The target is a cupin domain-containing protein from Actinomycetota.

Target sequence: MTAVVRGRLRNPADAPVRGERVDQVLRVGDLLVEQILSAAPDHPVEFVQDHDEWVVVLGGAAVLDVDGERLELGPGDWVLLPSGAPHRLLDNDPGTSWLAVHLPRSSRGRAEPASSPTTSGRAKPA

Starting nanobody, numbered sequentially like the target: QVQLQESGGGLVQAGDSLRLSCAASGRTSSVGYRGWFRQAPGKEREFVAGIFLRGGITHYADFVKGRFTISRDNVKNTVYLQMNSLKPEDTAVYYCAAARVRGGRVILGELDYWGQGTQVTVSS

A model of the two together, with the target as the first chain:
């Protein structure tokens, strides 16, 4: 590859008045990066997917229910939405902006946070 | 454009098993998700189980608790719901539904095609 791949995300002002605007940002093999601009939903919407999706709020705020766990997300908050796990968008600010990374279906093992400090109740390293 | 036909319902005793079938016909190539829903008298329709035909990824409502298993036969364009350890509260009309998969995603409240339903009655 002889040229840098680069671009700019869409302005949140382009968010739709209803539903979602989804723009493909980058595709690398089977991995897909999308930007999502969300209108406030009229009612909770429940989704399910055939692949893992890592999604982060870039601006605005949202409330998700993932497998019965209520999550309130603001800018910088992320969640991994597992393949086959239903999740409900309960609410969001009008114009909430997300970045979604769709992982290939053949992903293995359970995901876990990368090398961040752990807070497990098991034996501590220090 | 897509027709769904459920079969296999009937009257059984508590503790029995049943297998429901849902055969799809028509323009099925773009409709990669199948789901089972049920509706008891006086209650809202509720999700039971679903499957993505590509890859075989399944998911279940919490009340299933391992008693039901969804499966597929892509050659026959048919999905099955194996229902074990049936309880009187499982009595309902069971509906097969199907949806287009867009970006690997389905909205469970907005499935595109529905069958006519098959009655399952579980007596105590």
């Amino acid at each position: 590859m002889t040229a840098v791949v680069r671009g700019r995300l869409r302005n949140p002002a382009d968010a739709p008045v209803r539903g979602e605007r989804v723009d493909q940002v980058l595709r690398v093999g089977d991995l897909l990066v999308e930007q999502i601009l969300s209108a406030a939903p009229d009612h909770p919407v429940e989704f399910v997917q055939d692949h893992d999706e890592w999604v982060v709020v870039l601006g605005g705020a949202a409330v998700l229910d993932v497998d019965g766990e209520r999550l309130e997300l603001g800018p910088g908050d992320w969640v991994l939405l597992p393949s086959g796990a239903p999740h409900r968008l309960l609410d969001n600010d009008p114009g909430t902006s997300w970045l979604a990374v769709h992982l290939p279906r053949s992903s293995r093992g359970r995901a876990e946070p990368a090398s961040s400090p752990t807070t497990s109740g098991r034996a501590k390293p220090a | 454009q897509v027709q769904l036909q459920e079969s296999g319902g009937g009257l059984v005793q508590a503790g029995d098993s049943l297998r429901l079938s849902c055969a799809a016909s028509g323009r099925t190539s773009s409709v990669g998700y199948r789901g089972w829903f049920r509706q008891a008298p006086g209650k809202e329709r509720e999700f039971v189980a679903g499957i993505f035909l590509r890859g075989g990824i399944t998911h279940y409502a919490d009340f299933v608790k391992g008693r039901f298993t969804i499966s597929r036969d892509n050659v026959k364009n048919t999905v099955y719901l194996q229902m074990n350890s049936l309880k009187p509260e499982d009595t309902a009309v069971y509906y097969c539904a199907a949806a287009r998969v867009r970006g690997g995603r389905v909205i469970l409240g907005e499935l595109d095609y529905w069958g006519q339903g098959t009655q399952v009655t579980v007596s105590s």

All structures and binding effects here come from computer modelling, not measurement.

## Mutant 1

Problem: What is the predicted binding consequence of tyrosine in place of the binder's Gly55 (CDR2) and glutamate in place of Gly104 (CDR3)?

Solution: Improvement. Tyr55 adds packing against the target's Asp50 and Arg105. Position 104 trades a backbone hydrogen bond to Asp50 for packing against the target's Leu32, His51 and His102. The binder's Arg54 leaves the like-charged target Arg105 for a salt bridge with Asp50. Either new side chain may help by filling empty space, and this mutant becomes the working design.

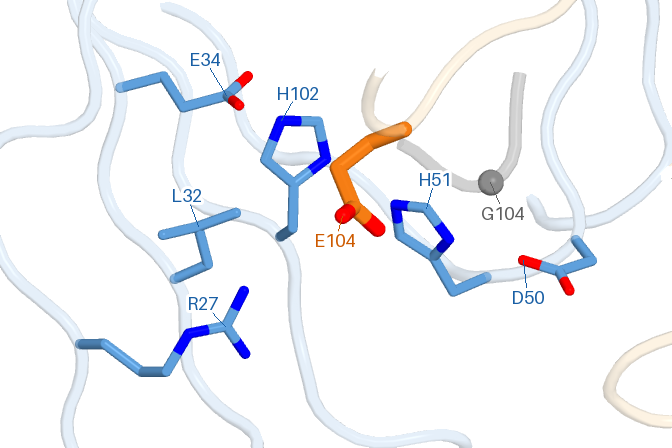
Glutamate in place of Gly104 near target Leu32, His51 and His102, with the old side chain gray, the new orange and target residues blue. Here and below, any dashes link polar atoms that lie close in one sampled model; the text counts only contacts that most of the models share.

## Mutant 2

Problem: Determine whether predicted binding rises with aspartate in place of Glu104 and leucine in place of Val106, both in CDR3.

Solution: No, it falls sharply. The shorter Asp104 loses glutamate's packing and sits near the target's Glu34, probably repelling it. Leu106 keeps the backbone hydrogen bond to the target's Val48 but no longer packs against it. Either mutation could be responsible.

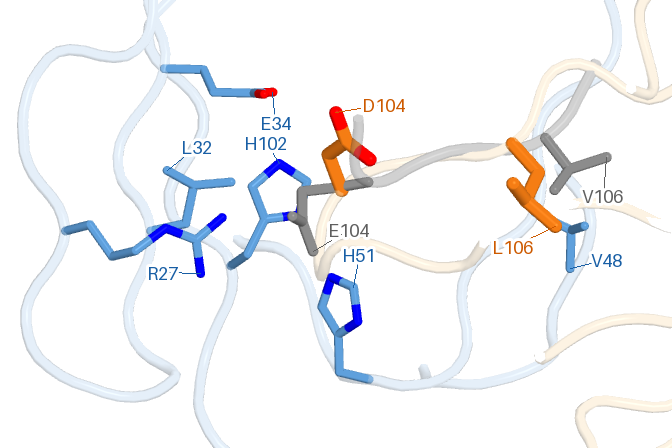
Aspartate in place of Glu104 and leucine in place of Val106, near target Glu34 and Val48.

## Mutant 3

Problem: Are proline in place of Ile107 and threonine in place of Leu108 likely to harm binding?

Solution: Yes, likely very harmful, and the model cannot place the binder reliably. The original CDR3 pair covers the target strand from Val45 to Val48, with Leu108 bonding to the Glu46 backbone. Proline may distort this pairing, while threonine offers less hydrophobic surface.

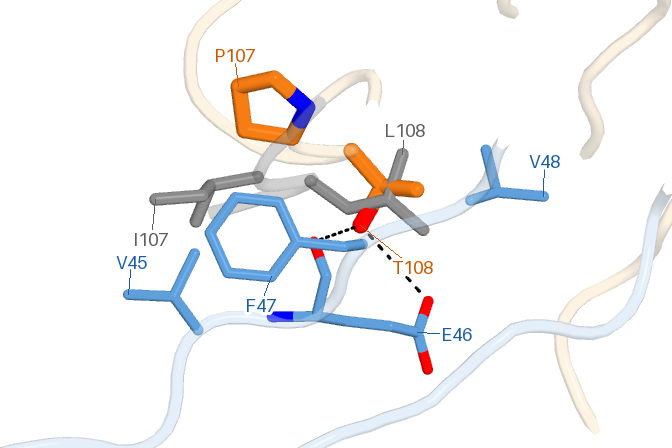
Proline in place of Ile107 and threonine in place of Leu108, beside target Val45 to Val48.

## Mutant 4

Problem: If glutamate in place of Arg100 were the only difference from the working design, would predicted binding remain the same?

Solution: Yes, roughly. Neither side chain at this CDR3 position touches the target consistently, which probably explains why reversing the charge matters so little. The working design keeps arginine.

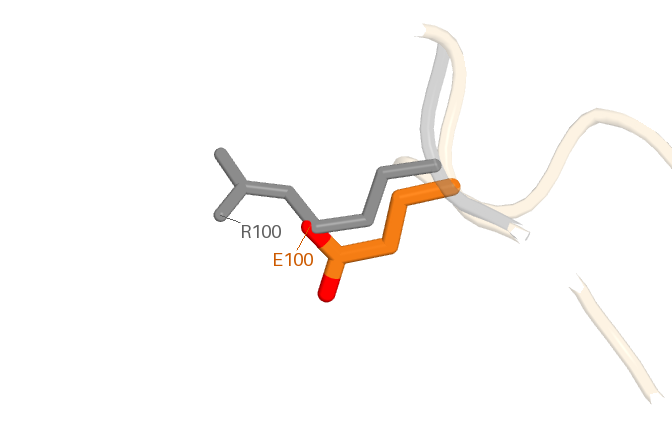
Glutamate in place of Arg100, with no target residue close enough to draw.

## Mutant 5

Problem: Describe the predicted effect on binding of leucine in place of Ile57 and tyrosine in place of His59, both in CDR2.

Solution: Decline. It is steep, and the binder's position becomes uncertain. In the working design, Ile57 rests against the target's Asp50 and Arg105, and His59 against its Val48 and Gly84. Different branching or a larger ring might fit poorly there.

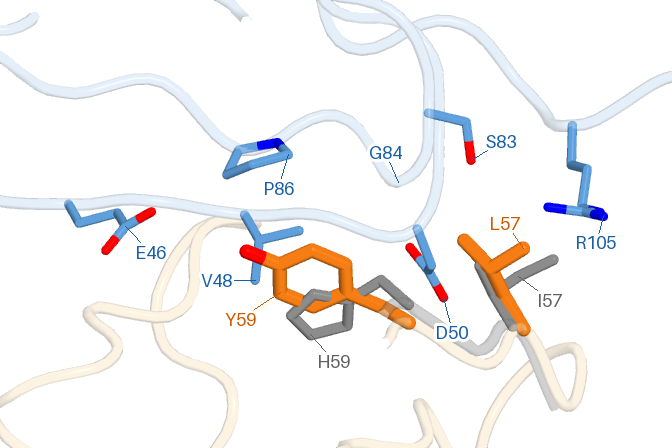
Leucine in place of Ile57 and tyrosine in place of His59, near target Val48, Asp50 and Gly84.

## Mutant 6

Problem: Determine whether modelled binding rises with glutamine in place of Tyr55 and phenylalanine in place of the binder's Arg105 (CDR3).

Solution: No, it falls greatly, leaving no trustworthy arrangement. The binder's Arg105 normally lies against the target's Phe47 and forms a salt bridge with Glu20, which phenylalanine cannot do. Losing the Tyr55 ring from the target's Asp50 may also contribute.

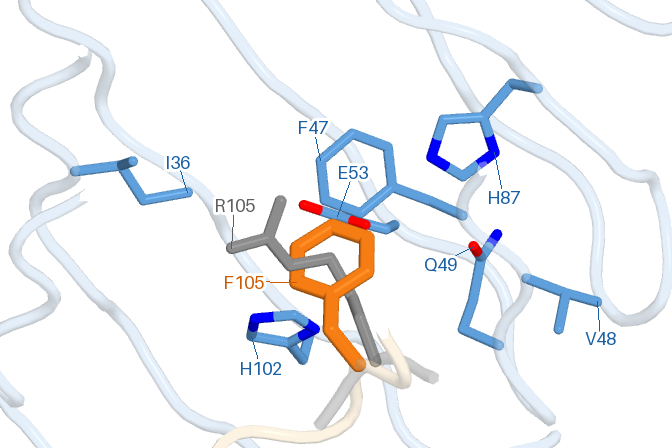
Phenylalanine in place of binder Arg105, near target Ile36, Phe47 and Glu53.

## Mutant 7

Problem: Is methionine in place of Val106 likely to harm binding?

Solution: Yes, likely harmful. Methionine preserves both the backbone bond and the packing with the target's Val48, although the binder's Ile57 loses touch with the target's Arg105. These contacts explain little, but compact, β-branched valine may suit strand pairing better than methionine or leucine.

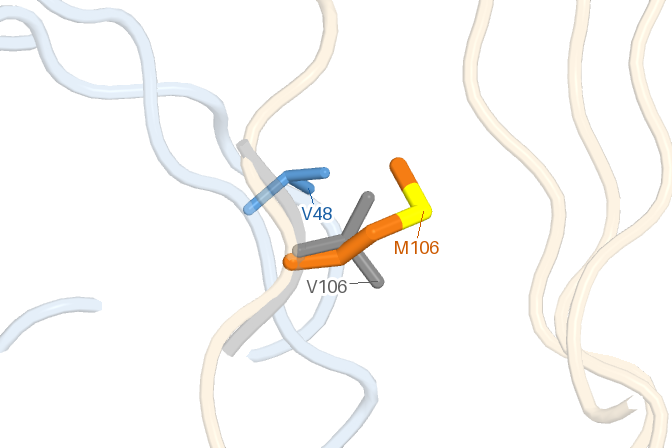
Methionine in place of Val106, beside target Val48.

## Mutant 8

Problem: With serine in place of Glu104 and valine in place of Leu108, would predicted binding match the working design's?

Solution: No, it would decrease. Ser104 still touches the target's His102 but misses Leu32 and His51. Val108 retains leucine's contacts with the target's Glu46 and Val48. This suggests lost reach at 104, though the mutations are not separated.

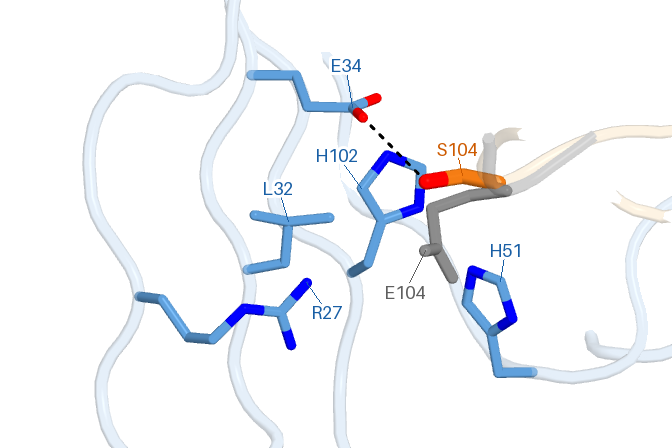
Serine in place of Glu104, near target Leu32, His51 and His102.

## Mutant 9

Problem: How does aspartate in place of Glu104, alone, affect predicted binding?

Solution: Decline. Aspartate keeps the charge but is one carbon shorter, touching the target's His51 while missing Leu32 and His102. Length therefore seems important. The drop is smaller than in mutant 2, suggesting that Leu106 added to that loss.

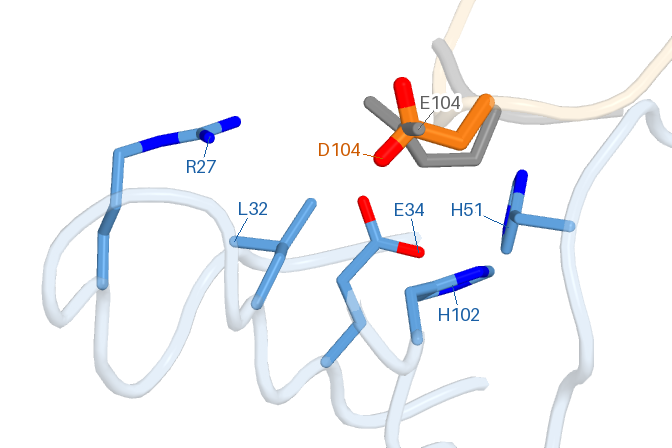
Aspartate in place of Glu104, near target Leu32, His51 and His102.

## Mutant 10

Problem: Determine whether computed binding rises with asparagine in place of Arg54 in CDR2.

Solution: No, it falls heavily. Short, neutral asparagine loses the salt bridge to the target's Asp50 and makes no lasting contact. The binder's Tyr55 and Ile57 also lose packing, so arginine may anchor the loop. A new salt bridge between binder Glu104 and target Arg105 does not compensate.

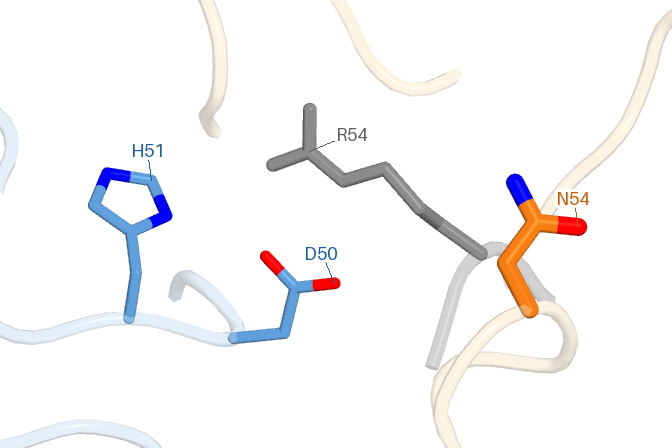
Asparagine in place of Arg54, near target Asp50 and His51.

## Mutant 11

Problem: Are glutamine in place of the binder's Arg105 and arginine in place of Leu108 likely to harm binding?

Solution: Yes, likely very harmful, with no dependable model of the complex. Glutamine cannot form the salt bridge to the target's Glu20, and Arg108 brings charge where leucine covered the target's hydrophobic Val48. Either could unsettle CDR3.

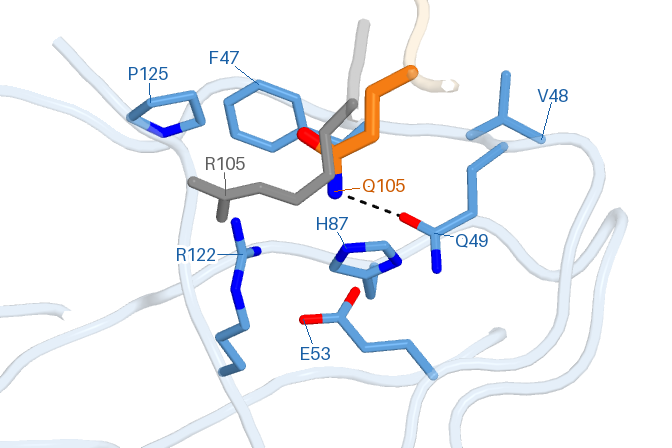
Glutamine in place of binder Arg105, near target Phe47, Gln49 and Glu53.

## Mutant 12

Problem: If serine in place of Leu53 and valine in place of Ile57, both in CDR2, were the only differences, would predicted binding remain the same?

Solution: No, it would increase. Position 53 has no regular target contact before or after. The smaller Val57 stays against the target's Asp50 but releases its Arg105, and the binder's Arg54 gains a hydrogen bond to the target's His51. The loop may settle better, though neither mutation can be credited alone. Both enter the working design.

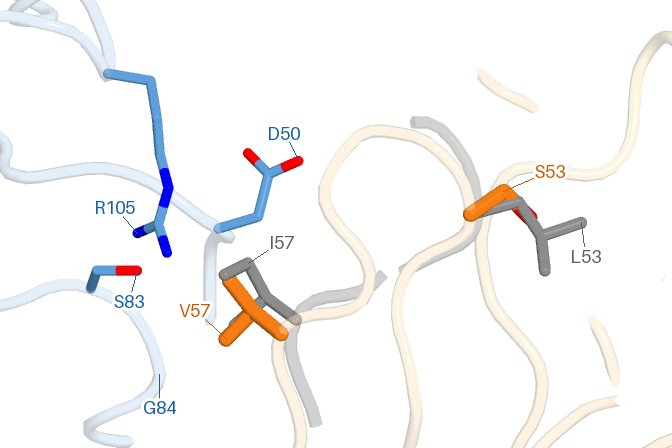
Serine in place of Leu53 and valine in place of Ile57, with target Asp50 and Arg105.

## Mutant 13

Problem: Give a verdict on the predicted binding consequence of arginine in place of Phe52 and threonine in place of Tyr55.

Solution: Decline. The loss is large, and the binder has no convincing placement. CDR2 gives up two rings: Phe52 spans the target's Val48, Gln49 and Asp50, while Tyr55 covers its Asp50 and Arg105. Flexible arginine and small threonine probably cannot reproduce those broad surfaces.

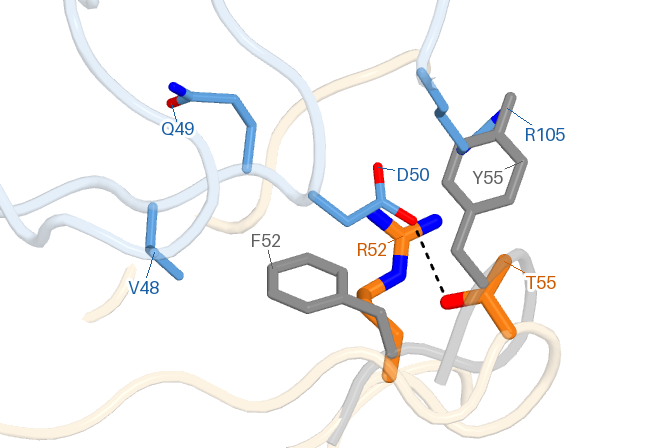
Arginine in place of Phe52 and threonine in place of Tyr55, near target Val48 to Asp50 and Arg105.

## Mutant 14

Problem: Determine whether predicted binding rises with asparagine in place of Glu104.

Solution: No, it falls. Asn104 hydrogen-bonds to the target's Glu34 and touches His102, but loses Leu32 and His51. The binder's Arg54 also loses its bond to His51. As with aspartate, a shorter side chain appears unable to span this site.

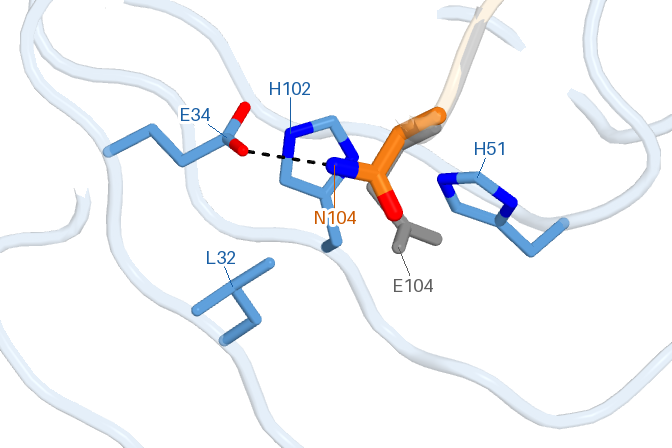
Asparagine in place of Glu104, near target Leu32, Glu34, His51 and His102.

## Mutant 15

Problem: Is asparagine in place of Gly103 in CDR3 likely to harm binding?

Solution: No, likely beneficial. Glycine makes no persistent contact, whereas asparagine packs against Val22 on a target strand. The added surface apparently outweighs the loss of the hydrogen bond from binder Arg54 to target His51. Asn103 joins the working design.

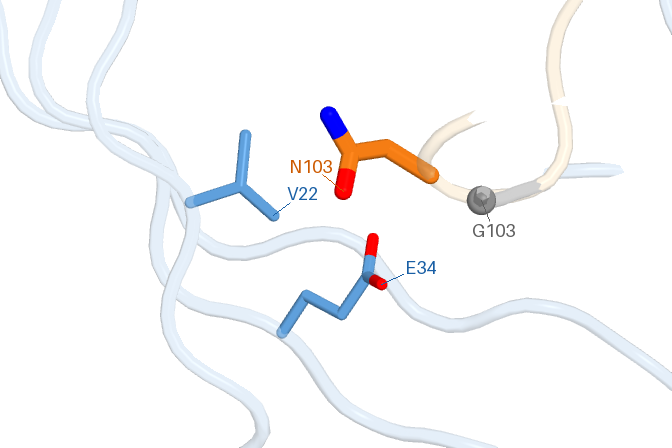
Asparagine in place of Gly103, near target Val22 and Glu34.

## Mutant 16

Problem: With serine in place of Arg54 and glycine in place of Glu104, would predicted binding stay unchanged?

Solution: No, it would decrease substantially. Ser54 only grazes the target's Asp50, with no salt bridge. Gly104 removes a like charge near Asp50 and restores the backbone bond to it, but forfeits the packing on the target's Leu32, His51 and His102. The binder's Asn103 also trades target Val22 for a hydrogen bond to Glu34. Both mutations plausibly contribute.

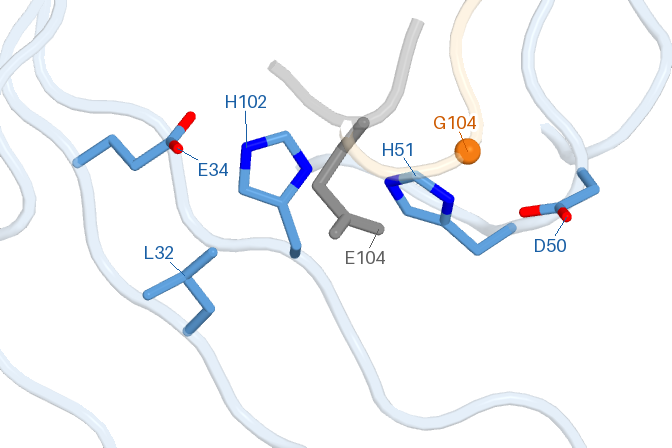
Glycine in place of Glu104, near target Leu32, Asp50, His51 and His102.

## The overall design

The best design is mutant 15, carrying Ser53, Tyr55, Val57, Asn103 and Glu104. Its interface is modelled with confidence, and it is predicted to bind far better than the starting nanobody.

Final sequence: QVQLQESGGGLVQAGDSLRLSCAASGRTSSVGYRGWFRQAPGKEREFVAGIFSRYGVTHYADFVKGRFTISRDNVKNTVYLQMNSLKPEDTAVYYCAAARVRNERVILGELDYWGQGTQVTVSS

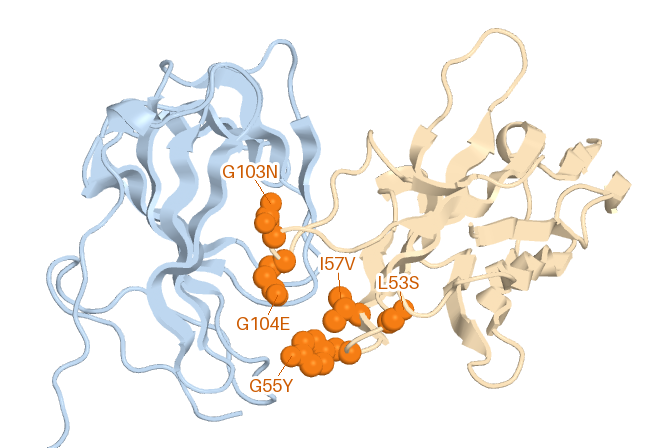
The final complex, with the target pale blue, the binder pale orange and side chains that differ from the start as orange spheres.

In CDR3, the predictions favor Val106, Ile107 and Leu108 along the target's Val45 to Val48 strand, combining backbone hydrogen bonds with hydrophobic packing. They favor arginine at binder position 105 for the target's Glu20, a long glutamate at 104 for its Leu32, His51 and His102, and asparagine at 103 for its Val22.

In CDR2, they favor arginine at 54 paired with the target's Asp50, aromatic rings at 52 and 55 and valine at 57 around that residue, and histidine at 59 against the target's Val48 and Gly84.

They argue against shortening binder residues 54 or 104, or lengthening 106. Paired mutations also suggest, less conclusively, avoiding loss of the rings, a neutral residue at 105, proline at 107 and polar side chains at 108.